# A Minibinder on a Bis(5'-nucleosyl)-tetraphosphatase: Interface Chemistry, One Substitution at a Time

The target is the asymmetrical bis(5'-nucleosyl)-tetraphosphatase of a Spirochaetales bacterium, possibly one domain of a longer protein. Enzymes of this name cleave dinucleoside tetraphosphates such as Ap4A.

Target sequence: MLETHSYGAVLYRKAGGHILFLLLKHANGGHWSLAKGHPEGSETEEQTALREILEETGLRVKLKKKFREEITYSPYSGVQKRVVFFLAKTKKKKVWLQEKEILNSAWLELEDALKLISHSDVSEVLQKAADYLSSKRTPAPANP

The site combines strand and loop surface. Target residues Y73 to S77 form a ridge with Y76 prominent, flanked by L2 and V79. Lysines K36 and K81 add positive charge, H38 lies nearby, and N28, G29 and E101 mark the edges.

The binder is a 63-residue minibinder.

Starting sequence: NNGEIIEEEYFYILRGYTFRLIRIKGKWYVVDEKGVRWEPLNYQPEDIWEILKDLIAVLRQLQ

Predicted complex (target, then binder):
Amino acid sequence: MLETHSYGAVLYRKAGGHILFLLLKHANGGHWSLAKGHPEGSETEEQTALREILEETGLRVKLKKKFREEITYSPYSGVQKRVVFFLAKTKKKKVWLQEKEILNSAWLELEDALKLISHSDVSEVLQKAADYLSSKRTPAPANP
Amino acid sequence: NNGEIIEEEYFYILRGYTFRLIRIKGKWYVVDEKGVRWEPLNYQPEDIWEILKDLIAVLRQLQ
Repeated sequence: MLETHSYGAVLYRKAGGHILFLLLKHANGGHWSLAKGHPEGSETEEQTALREILEETGLRVKLKKKFREEITYSPYSGVQKRVVFFLAKTKKKKVWLQEKEILNSAWLELEDALKLISHSDVSEVLQKAADYLSSKRTPAPANP
Repeated sequence: NNGEIIEEEYFYILRGYTFRLIRIKGKWYVVDEKGVRWEPLNYQPEDIWEILKDLIAVLRQLQ
């Protein structure tokens, strides 16, 4: 079993009482996803995530230490991929997209972001990020 | 190959690697420079950039 890894983050900002998540549309193929990429050299997970965020969006962010979500899937038969997503807040609305690789970006509320993401594992990470952010704002509601 | 009908074929060059993306009987395959066929799972054409980057990462491990 061959393995490969990618690291990135759920990026969010607050606007008018709403939490907005950043999705990126890739130039080739044109699907929407989260910022991530493969490590270079001896990079740690966090170093890879921060470099990829900066390259793809121009944002310099600080990763939340208590949010780390991993997904695992097979992009090819005989290959396993592990993707780790951190969480980071930005106050910046404007992003500077990586030329030739990122076609467009969108700041979206959770519901709209979930409609654009094609992979259910990534949708689950986004949902977990939203749940994490909701639990920090108020006491958790009683489970019915 | 071997009487197979290639329904679609595309060529990609990325980070110094050359790939053929081919479709045979509704299934997609990526062929590397050594002629090895890689079968992407749950592949949509919109994913091509990502699956090629994944394969490059794998191929670099095999060097």

It meets the target with strands 3 and 4, the loop after them, and helix 1. Binder residues V30, W38, P40, L41, I51 and L55 gather around Y76, while E50 and D54 face the lysines. This design is the first baseline, and a variant replaces it only by ranking better. The structures are computed models, and every verdict on binding is a prediction drawn from how the modelled interface scores, not a measurement.

## 1. D54P

Binder residue D54 sits in helix 1. It forms a salt bridge with target K81, hydrogen-bonds to H38 and packs against P75. The substitution puts proline there.

The variant is predicted to weaken binding, so the baseline stands. Its interface is not modelled reliably enough to read new contacts. A likely reason is that proline has no charge to offer K81.

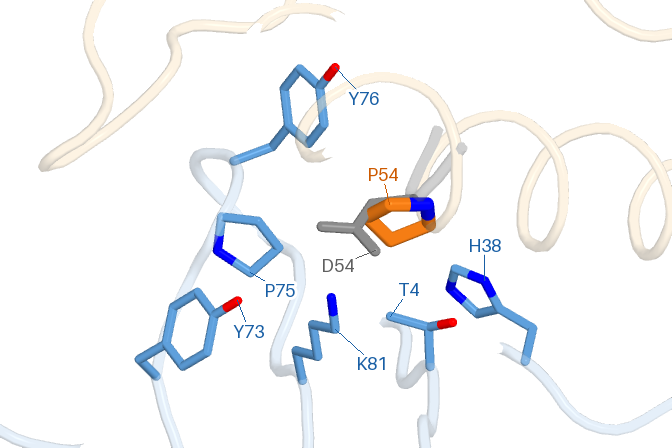
D54P in close-up, laid onto the earlier pose, with the old side chain gray, the new one orange and target residues H38, P75 and K81 among those in blue. In every panel, a dashed line is a polar contact in that particular model; a bond that most other predictions lack is treated as absent in the text.

## 2. Q61R

Q61 lies near the end of helix 1, where its side chain hydrogen-bonds to the backbone of target E3. Arginine is longer and positively charged.

This variant ranks worse than the baseline, which is kept. No dependable contacts can be listed for R61. Since arginine can also hydrogen-bond, and E3 is acidic, the contacts leave the result unexplained; the extra length may simply fit poorly.

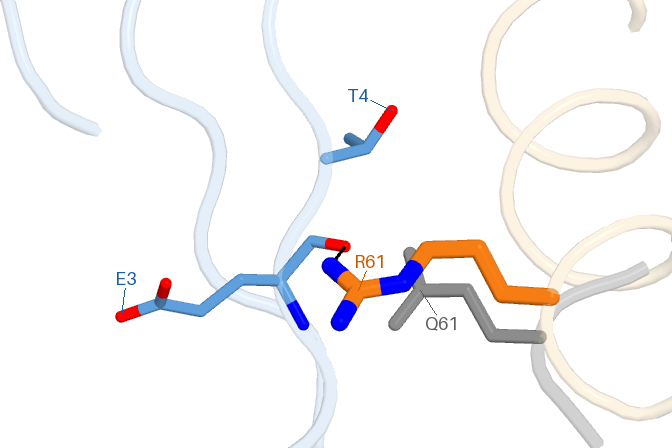
Q61R in close-up, with target residues E3 and T4.

## 3. E46A

In the loop before helix 1, binder E46 packs against target G29. Alanine removes most of the side chain.

The variant is a poorer predicted binder, and the baseline does not change. The model gives no trustworthy position for A46. The smaller side chain probably covers less of the target surface around G29.

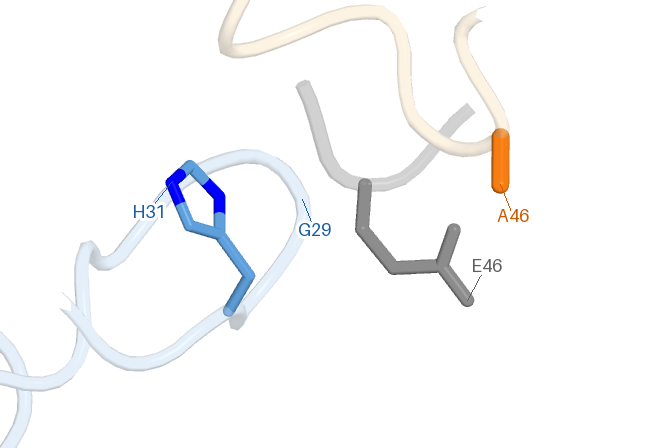
E46A in close-up, laid onto the earlier pose, with target residues G29 and H31.

## 4. I51L

I51, in helix 1, packs on target Y76, and its backbone hydrogen-bonds to the same residue. Leucine has the same size and greasiness but a different branching.

The variant is predicted to strengthen binding and becomes the baseline. L51 keeps both contacts with Y76 and adds packing on P75. The differently branched side chain seems to spread better over these two neighbours.

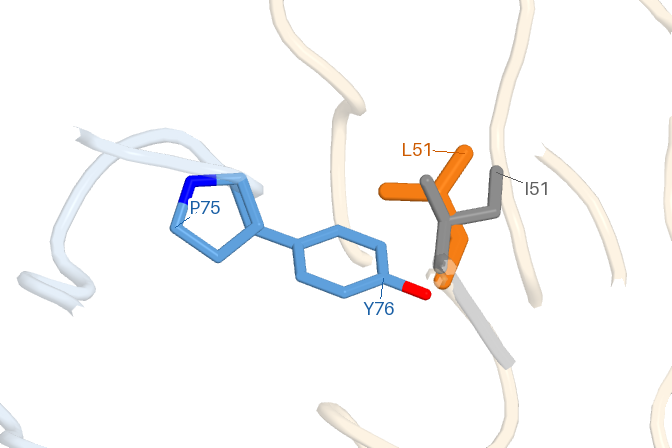
I51L in close-up, with target residues P75 and Y76.

## 5. E39V/E50L/K53N

Three charged binder residues change together. E39, in strand 4, pairs backbone to backbone with target S77. E50, in helix 1, makes salt bridges with K36 and K81 and a hydrogen bond to Y73. K53, also in helix 1, forms a salt bridge with E101.

The combination is expected to reduce affinity greatly, and the baseline is retained. None of the new residues has a contact that can be relied on. Losing charges that face opposite charges is a plausible cause, but the three effects cannot be separated.

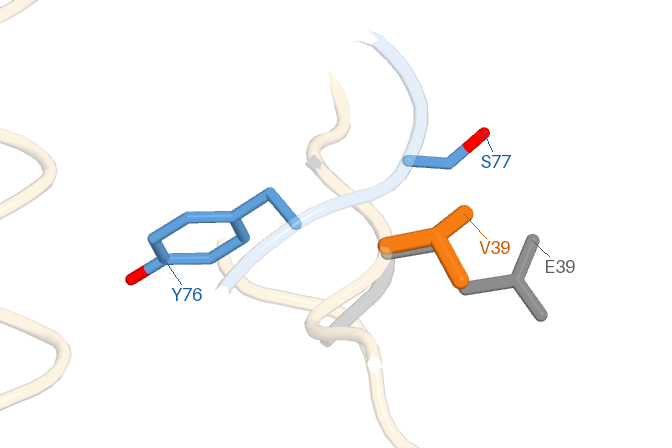
E39V in close-up, laid onto the earlier pose, with target residues Y76 and S77.

## 6. V30N/E50P/L62M

V30, in strand 3, packs on target Y76. E50 holds K36, K81 and Y73 as before, and L62, near the end of helix 1, packs on L2. The substitutions bring in a polar residue, a proline and a more flexible hydrophobic one.

The variant ranks far worse, leaving the baseline in place. Its contacts cannot be read with confidence. The missing negative charge at position 50 may contribute, though nothing here isolates it.

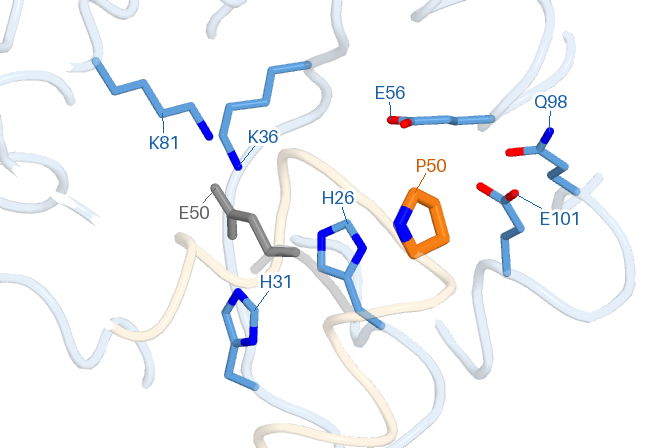
E50P in close-up, laid onto the earlier pose, with target residues K36, K81 and E101 among those drawn.

## 7. L51N

The baseline's L51 packs on target P75 and Y76, and its backbone hydrogen-bonds to Y76. Asparagine is smaller and polar.

The substitution is predicted to destabilize the complex severely, and L51 remains. No firm placement emerges for N51. A polar side chain is probably a poor partner for the proline and the aromatic ring.

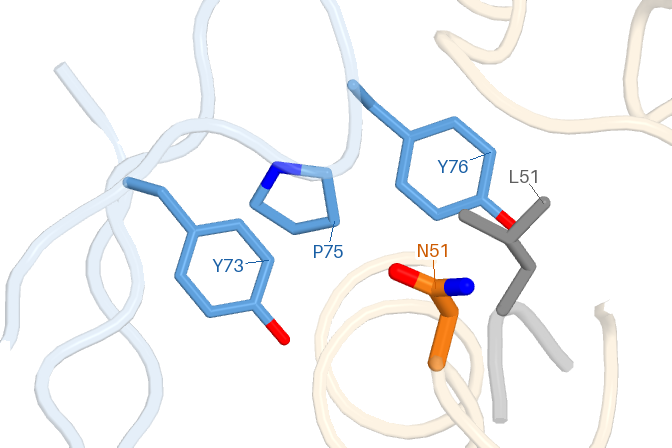
L51N in close-up, laid onto the earlier pose, with target residues Y73, P75 and Y76.

## 8. E50R

Here E50 changes alone. Its salt bridges with target K36 and K81 and its hydrogen bond to Y73 give way to an arginine, which reverses the charge.

The variant is a far poorer predicted binder, and the baseline keeps its glutamate. The modelled contacts of R50 are too uncertain to use. Placing a positive charge close to two lysines should cause repulsion, the likeliest explanation.

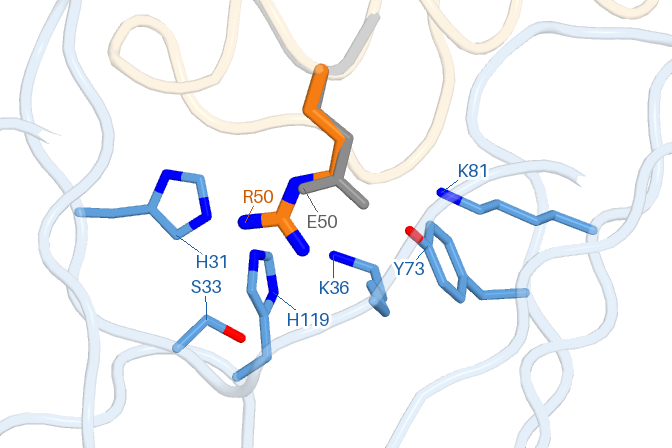
E50R in close-up, laid onto the earlier pose, with target residues K36, Y73 and K81 among those drawn.

## 9. V30I/A57I/V58Y

All three substitutions add bulk. V30 packs on target Y76 from strand 3; in helix 1, A57 packs on H38 and V58 on L2 and V79.

Binding is predicted to weaken greatly, so the baseline carries on. The new side chains have no reliable contacts. Crowding is a reasonable suspicion, but which residue would cause it remains open.

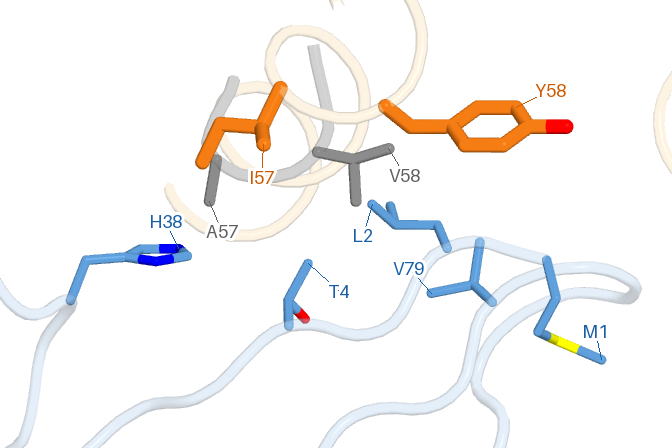
V58Y and A57I in close-up, with target residues L2, H38 and V79 among those drawn.

## 10. E39Q

E39, in strand 4, pairs with target S77 through backbone atoms on both sides. Glutamine is almost the same size as glutamate but carries no charge.

Even so, the variant ranks far worse, and E39 stays in the baseline. Q39 cannot be placed with confidence. The listed contact does not involve the side chain, so it does not explain the result; the lost charge may matter in some way the contacts do not show.

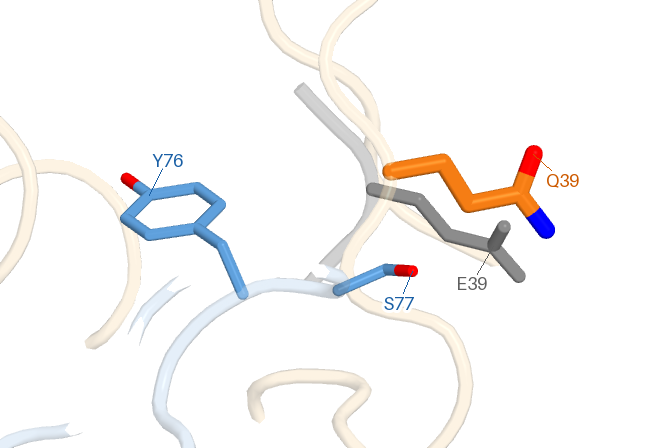
E39Q in close-up, laid onto the earlier pose, with target residues Y76 and S77.

## 11. D47Y

D47 sits in the loop just before helix 1 and makes only marginal contact with target H31. Tyrosine replaces a short acid with a large aromatic side chain that can still hydrogen-bond.

The variant is predicted to strengthen binding greatly and becomes the baseline. Y47 packs on H31 and H119 and hydrogen-bonds to S118. Nearby, binder E50 gains a hydrogen bond to H31 and packs against it. The larger aromatic side chain probably reaches target surface that aspartate left uncovered.

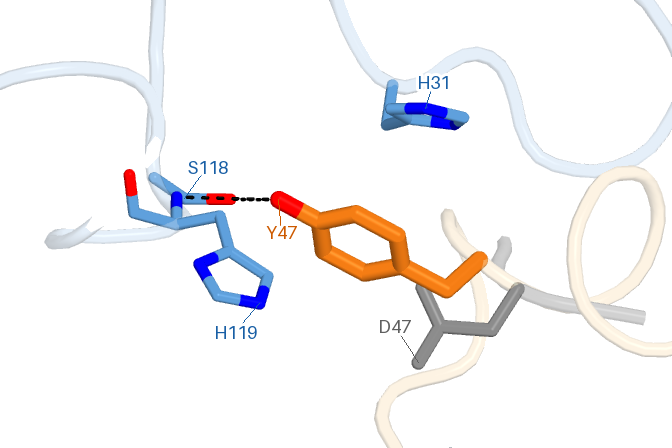
D47Y in close-up, with target residues H31, S118 and H119.

## 12. A57V

A57, in helix 1, packs on target H38. Valine adds a little bulk at the same point.

The variant is expected to reduce affinity greatly, and alanine is kept. V57 still packs on H38, but neighbouring D54 loses its contact with P75 and picks up one with T4. The added bulk may push this closely packed part of the helix out of its preferred fit.

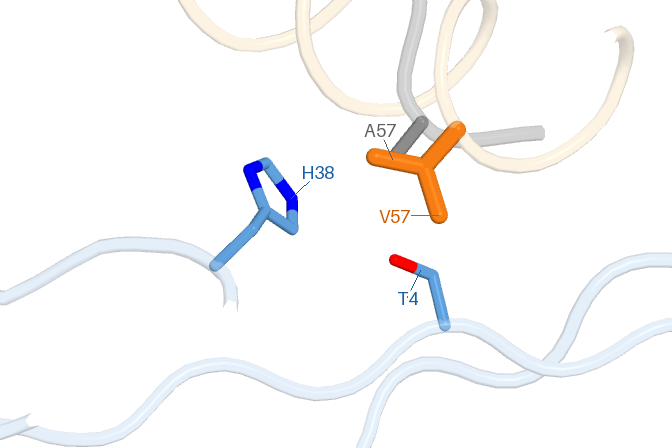
A57V in close-up, with target residues T4 and H38.

## 13. E46D/I48K/E50L

In the current baseline, E46 packs on target H31, and its backbone hydrogen-bonds to the same residue. I48, at the start of helix 1, only grazes N28. E50 bridges K36 and K81, hydrogen-bonds to H31 and Y73, and packs on H31. The substitutions shorten the first, charge the second and neutralize the third.

The result ranks far worse, and the baseline holds. None of the three new residues has a dependable set of contacts. Leucine cannot replace glutamate's salt bridges, which may be part of the cause, but the trial does not divide the loss.

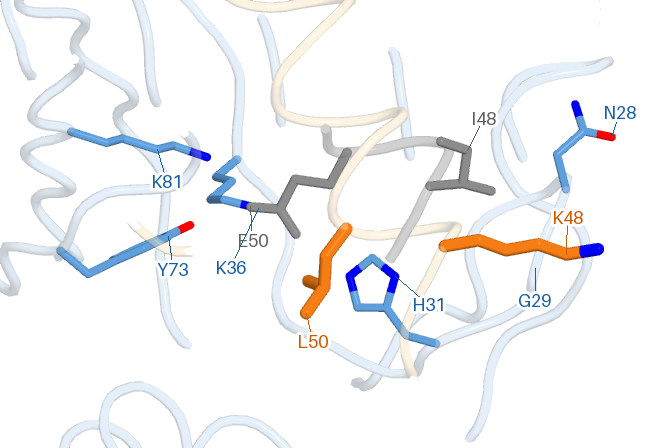
E50L and I48K in close-up, laid onto the earlier pose, with target residues N28, H31, K36 and K81 among those drawn.

## 14. W49Y

W49, in helix 1, packs on target N28 at the edge of the site. Tyrosine is also aromatic, but smaller.

The variant ranks about level with the baseline, which is therefore left unchanged. Y49 packs on N28 just as tryptophan did. Either aromatic residue appears able to serve here.

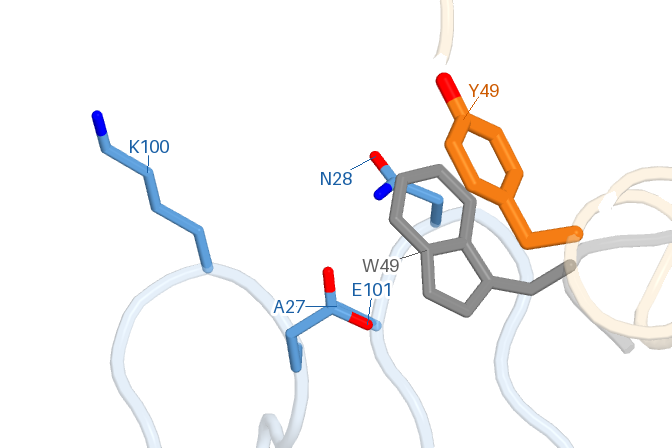
W49Y in close-up, with target residues N28, K100 and E101 among those drawn.

## 15. L51N

The leucine-to-asparagine substitution returns, now with Y47 in the baseline. L51 still packs on target P75 and Y76, with its backbone hydrogen-bonded to Y76.

Again the complex is predicted to be strongly destabilized, and the baseline stays put. This time the contacts are readable: N51 keeps the backbone hydrogen bond and some packing on Y76 but loses P75, while Y47 loses its hydrogen bond to S118. The smaller, polar side chain likely leaves the hydrophobic contact incomplete.

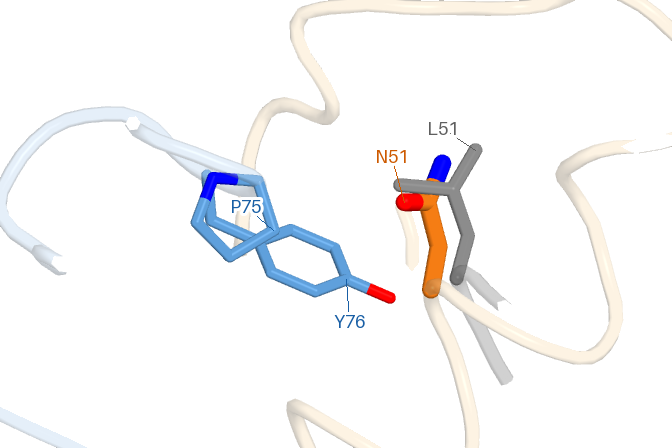
L51N in close-up, with target residues P75 and Y76.

## 16. Q44Y/K53F/D54N

Q44, in the loop, has no steady contact with the target. K53 forms a salt bridge with target E101, and D54 has one with K81, along with a hydrogen bond to H38 and packing on P75. The substitutions add two aromatic residues and remove both charges.

The variant is a far poorer predicted binder, and the baseline is untouched. No new contact is modelled securely. The lost charge pairs offer a sensible partial reason, shared among changes that cannot be told apart.

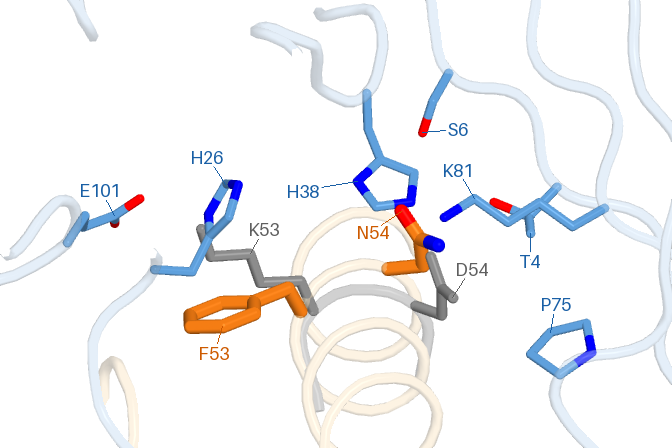
D54N and K53F in close-up, laid onto the earlier pose, with target residues H38, K81 and E101 among those drawn.

## 17. V30T/P40I/W49Y

V30, in strand 3, and P40, in the loop after strand 4, both pack on target Y76. W49 packs on N28. Threonine is close to valine in size but adds a hydroxyl, isoleucine replaces proline, and the tyrosine is the one already tried alone.

Together they are predicted to enhance affinity, and the variant becomes the baseline. T30 keeps its packing and gains a hydrogen bond to Y76; I40 and Y49 keep their predecessors' contacts. D54 loses its packing on P75. Because W49Y alone made no clear difference, the gain probably depends on V30T, P40I or the combination.

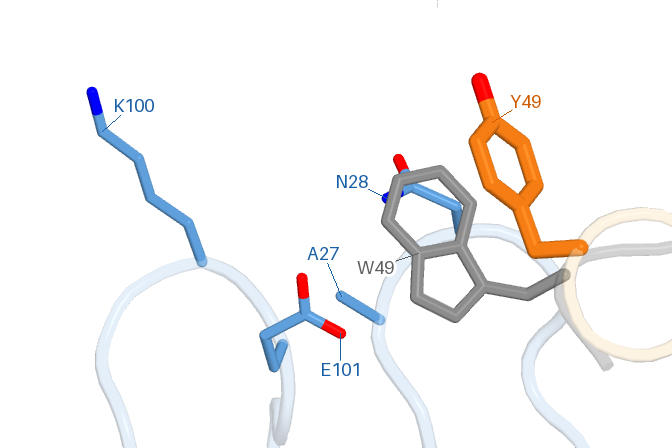
W49Y in close-up, with target residues N28, K100 and E101 among those drawn.

## 18. E39A

Strand 4 changes once more at E39, whose backbone pairs with that of target S77. Alanine takes away both the charge and most of the side chain.

The variant is predicted to weaken binding greatly, so glutamate remains in the baseline. The whole pose shifts: A39 now pairs backbone to backbone with E3, and E50 loses its hydrogen bond to Y73 and its salt bridge with K81. The losses at E50 fit a weaker interface, but why this substitution moves the binder is not clear from the contacts.

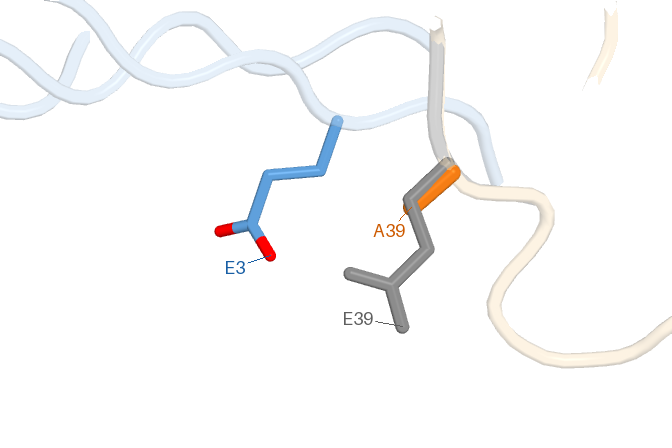
E39A in close-up, with the old binder laid onto the new pose and target residue E3 shown.

## 19. I40P/P45E/Y49W

I40 packs on target Y76 and Y49 on N28, while P45, in the loop, has no steady contact. Two substitutions restore the starting residues, proline at 40 and tryptophan at 49; the third puts a negative charge at 45.

The variant ranks far worse, and the baseline is retained. Its new contacts are not resolved with any certainty. The contacts do not explain so large a drop, and the untested P45E could account for some of it.

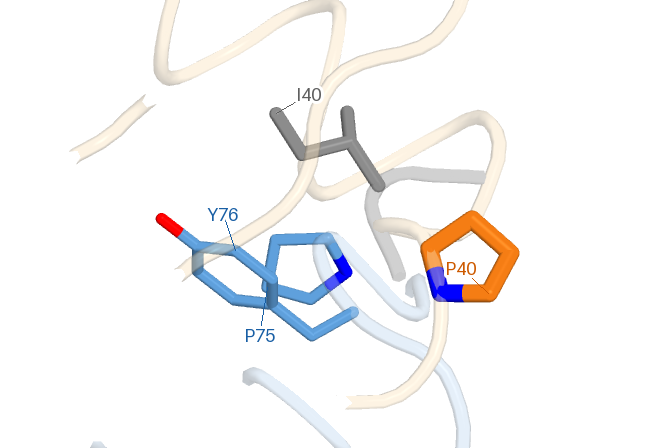
I40P in close-up, laid onto the earlier pose, with target residues P75 and Y76.

## The best design

The best design is the V30T/P40I/W49Y variant, which also carries I51L and D47Y. It is predicted to bind far better than the starting design, and its interface is modelled with confidence. Whether it binds in reality is unknown.

Final sequence: NNGEIIEEEYFYILRGYTFRLIRIKGKWYTVDEKGVRWEILNYQPEYIYELLKDLIAVLRQLQ

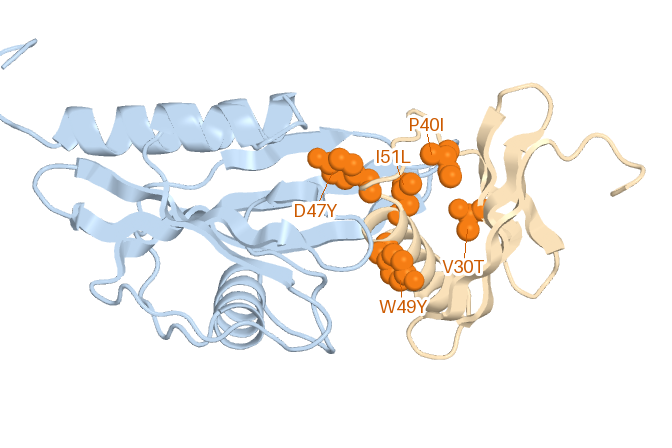
The whole final complex, with the target pale blue, the binder pale orange and the side chains that differ from the start shown as orange spheres.

## What this target wants from a binder

The predictions favor a hydrophobic cover over target Y76 and P75. At binder position 51, leucine ranks above isoleucine, and asparagine fails badly in both settings. W38, I40, L41 and L55 complete this cover, though W38, L41 and L55 were never varied. At position 30, threonine belongs to a favored combination, while asparagine and isoleucine appear only in unfavorable ones, so its own contribution is unsettled.

Facing K36 and K81, the predictions favor negative charge. E50 is the clearest case: arginine alone is strongly disfavored, and leucine and proline occur only in poor combinations. D54 supports it, with proline disfavored alone and asparagine only within a poor group. K53, opposite E101, suits the reverse charge, but it was changed only alongside other residues.

An aromatic residue at 47 is the most rewarding single substitution, reaching H31, S118 and H119. At 49, tyrosine and tryptophan perform alike when compared directly.

Some positions are best left alone. Alanine at 57 should stay small, since valine is strongly disfavored. Glutamate at 39 outranks glutamine and alanine, for reasons the contacts do not reveal. Q61 and E46 are also favored over the single replacements tried, arginine and alanine. Above all, the predictions advise against polar residues against P75 and Y76, positive charge beside the lysines, and extra bulk where the helix meets H38.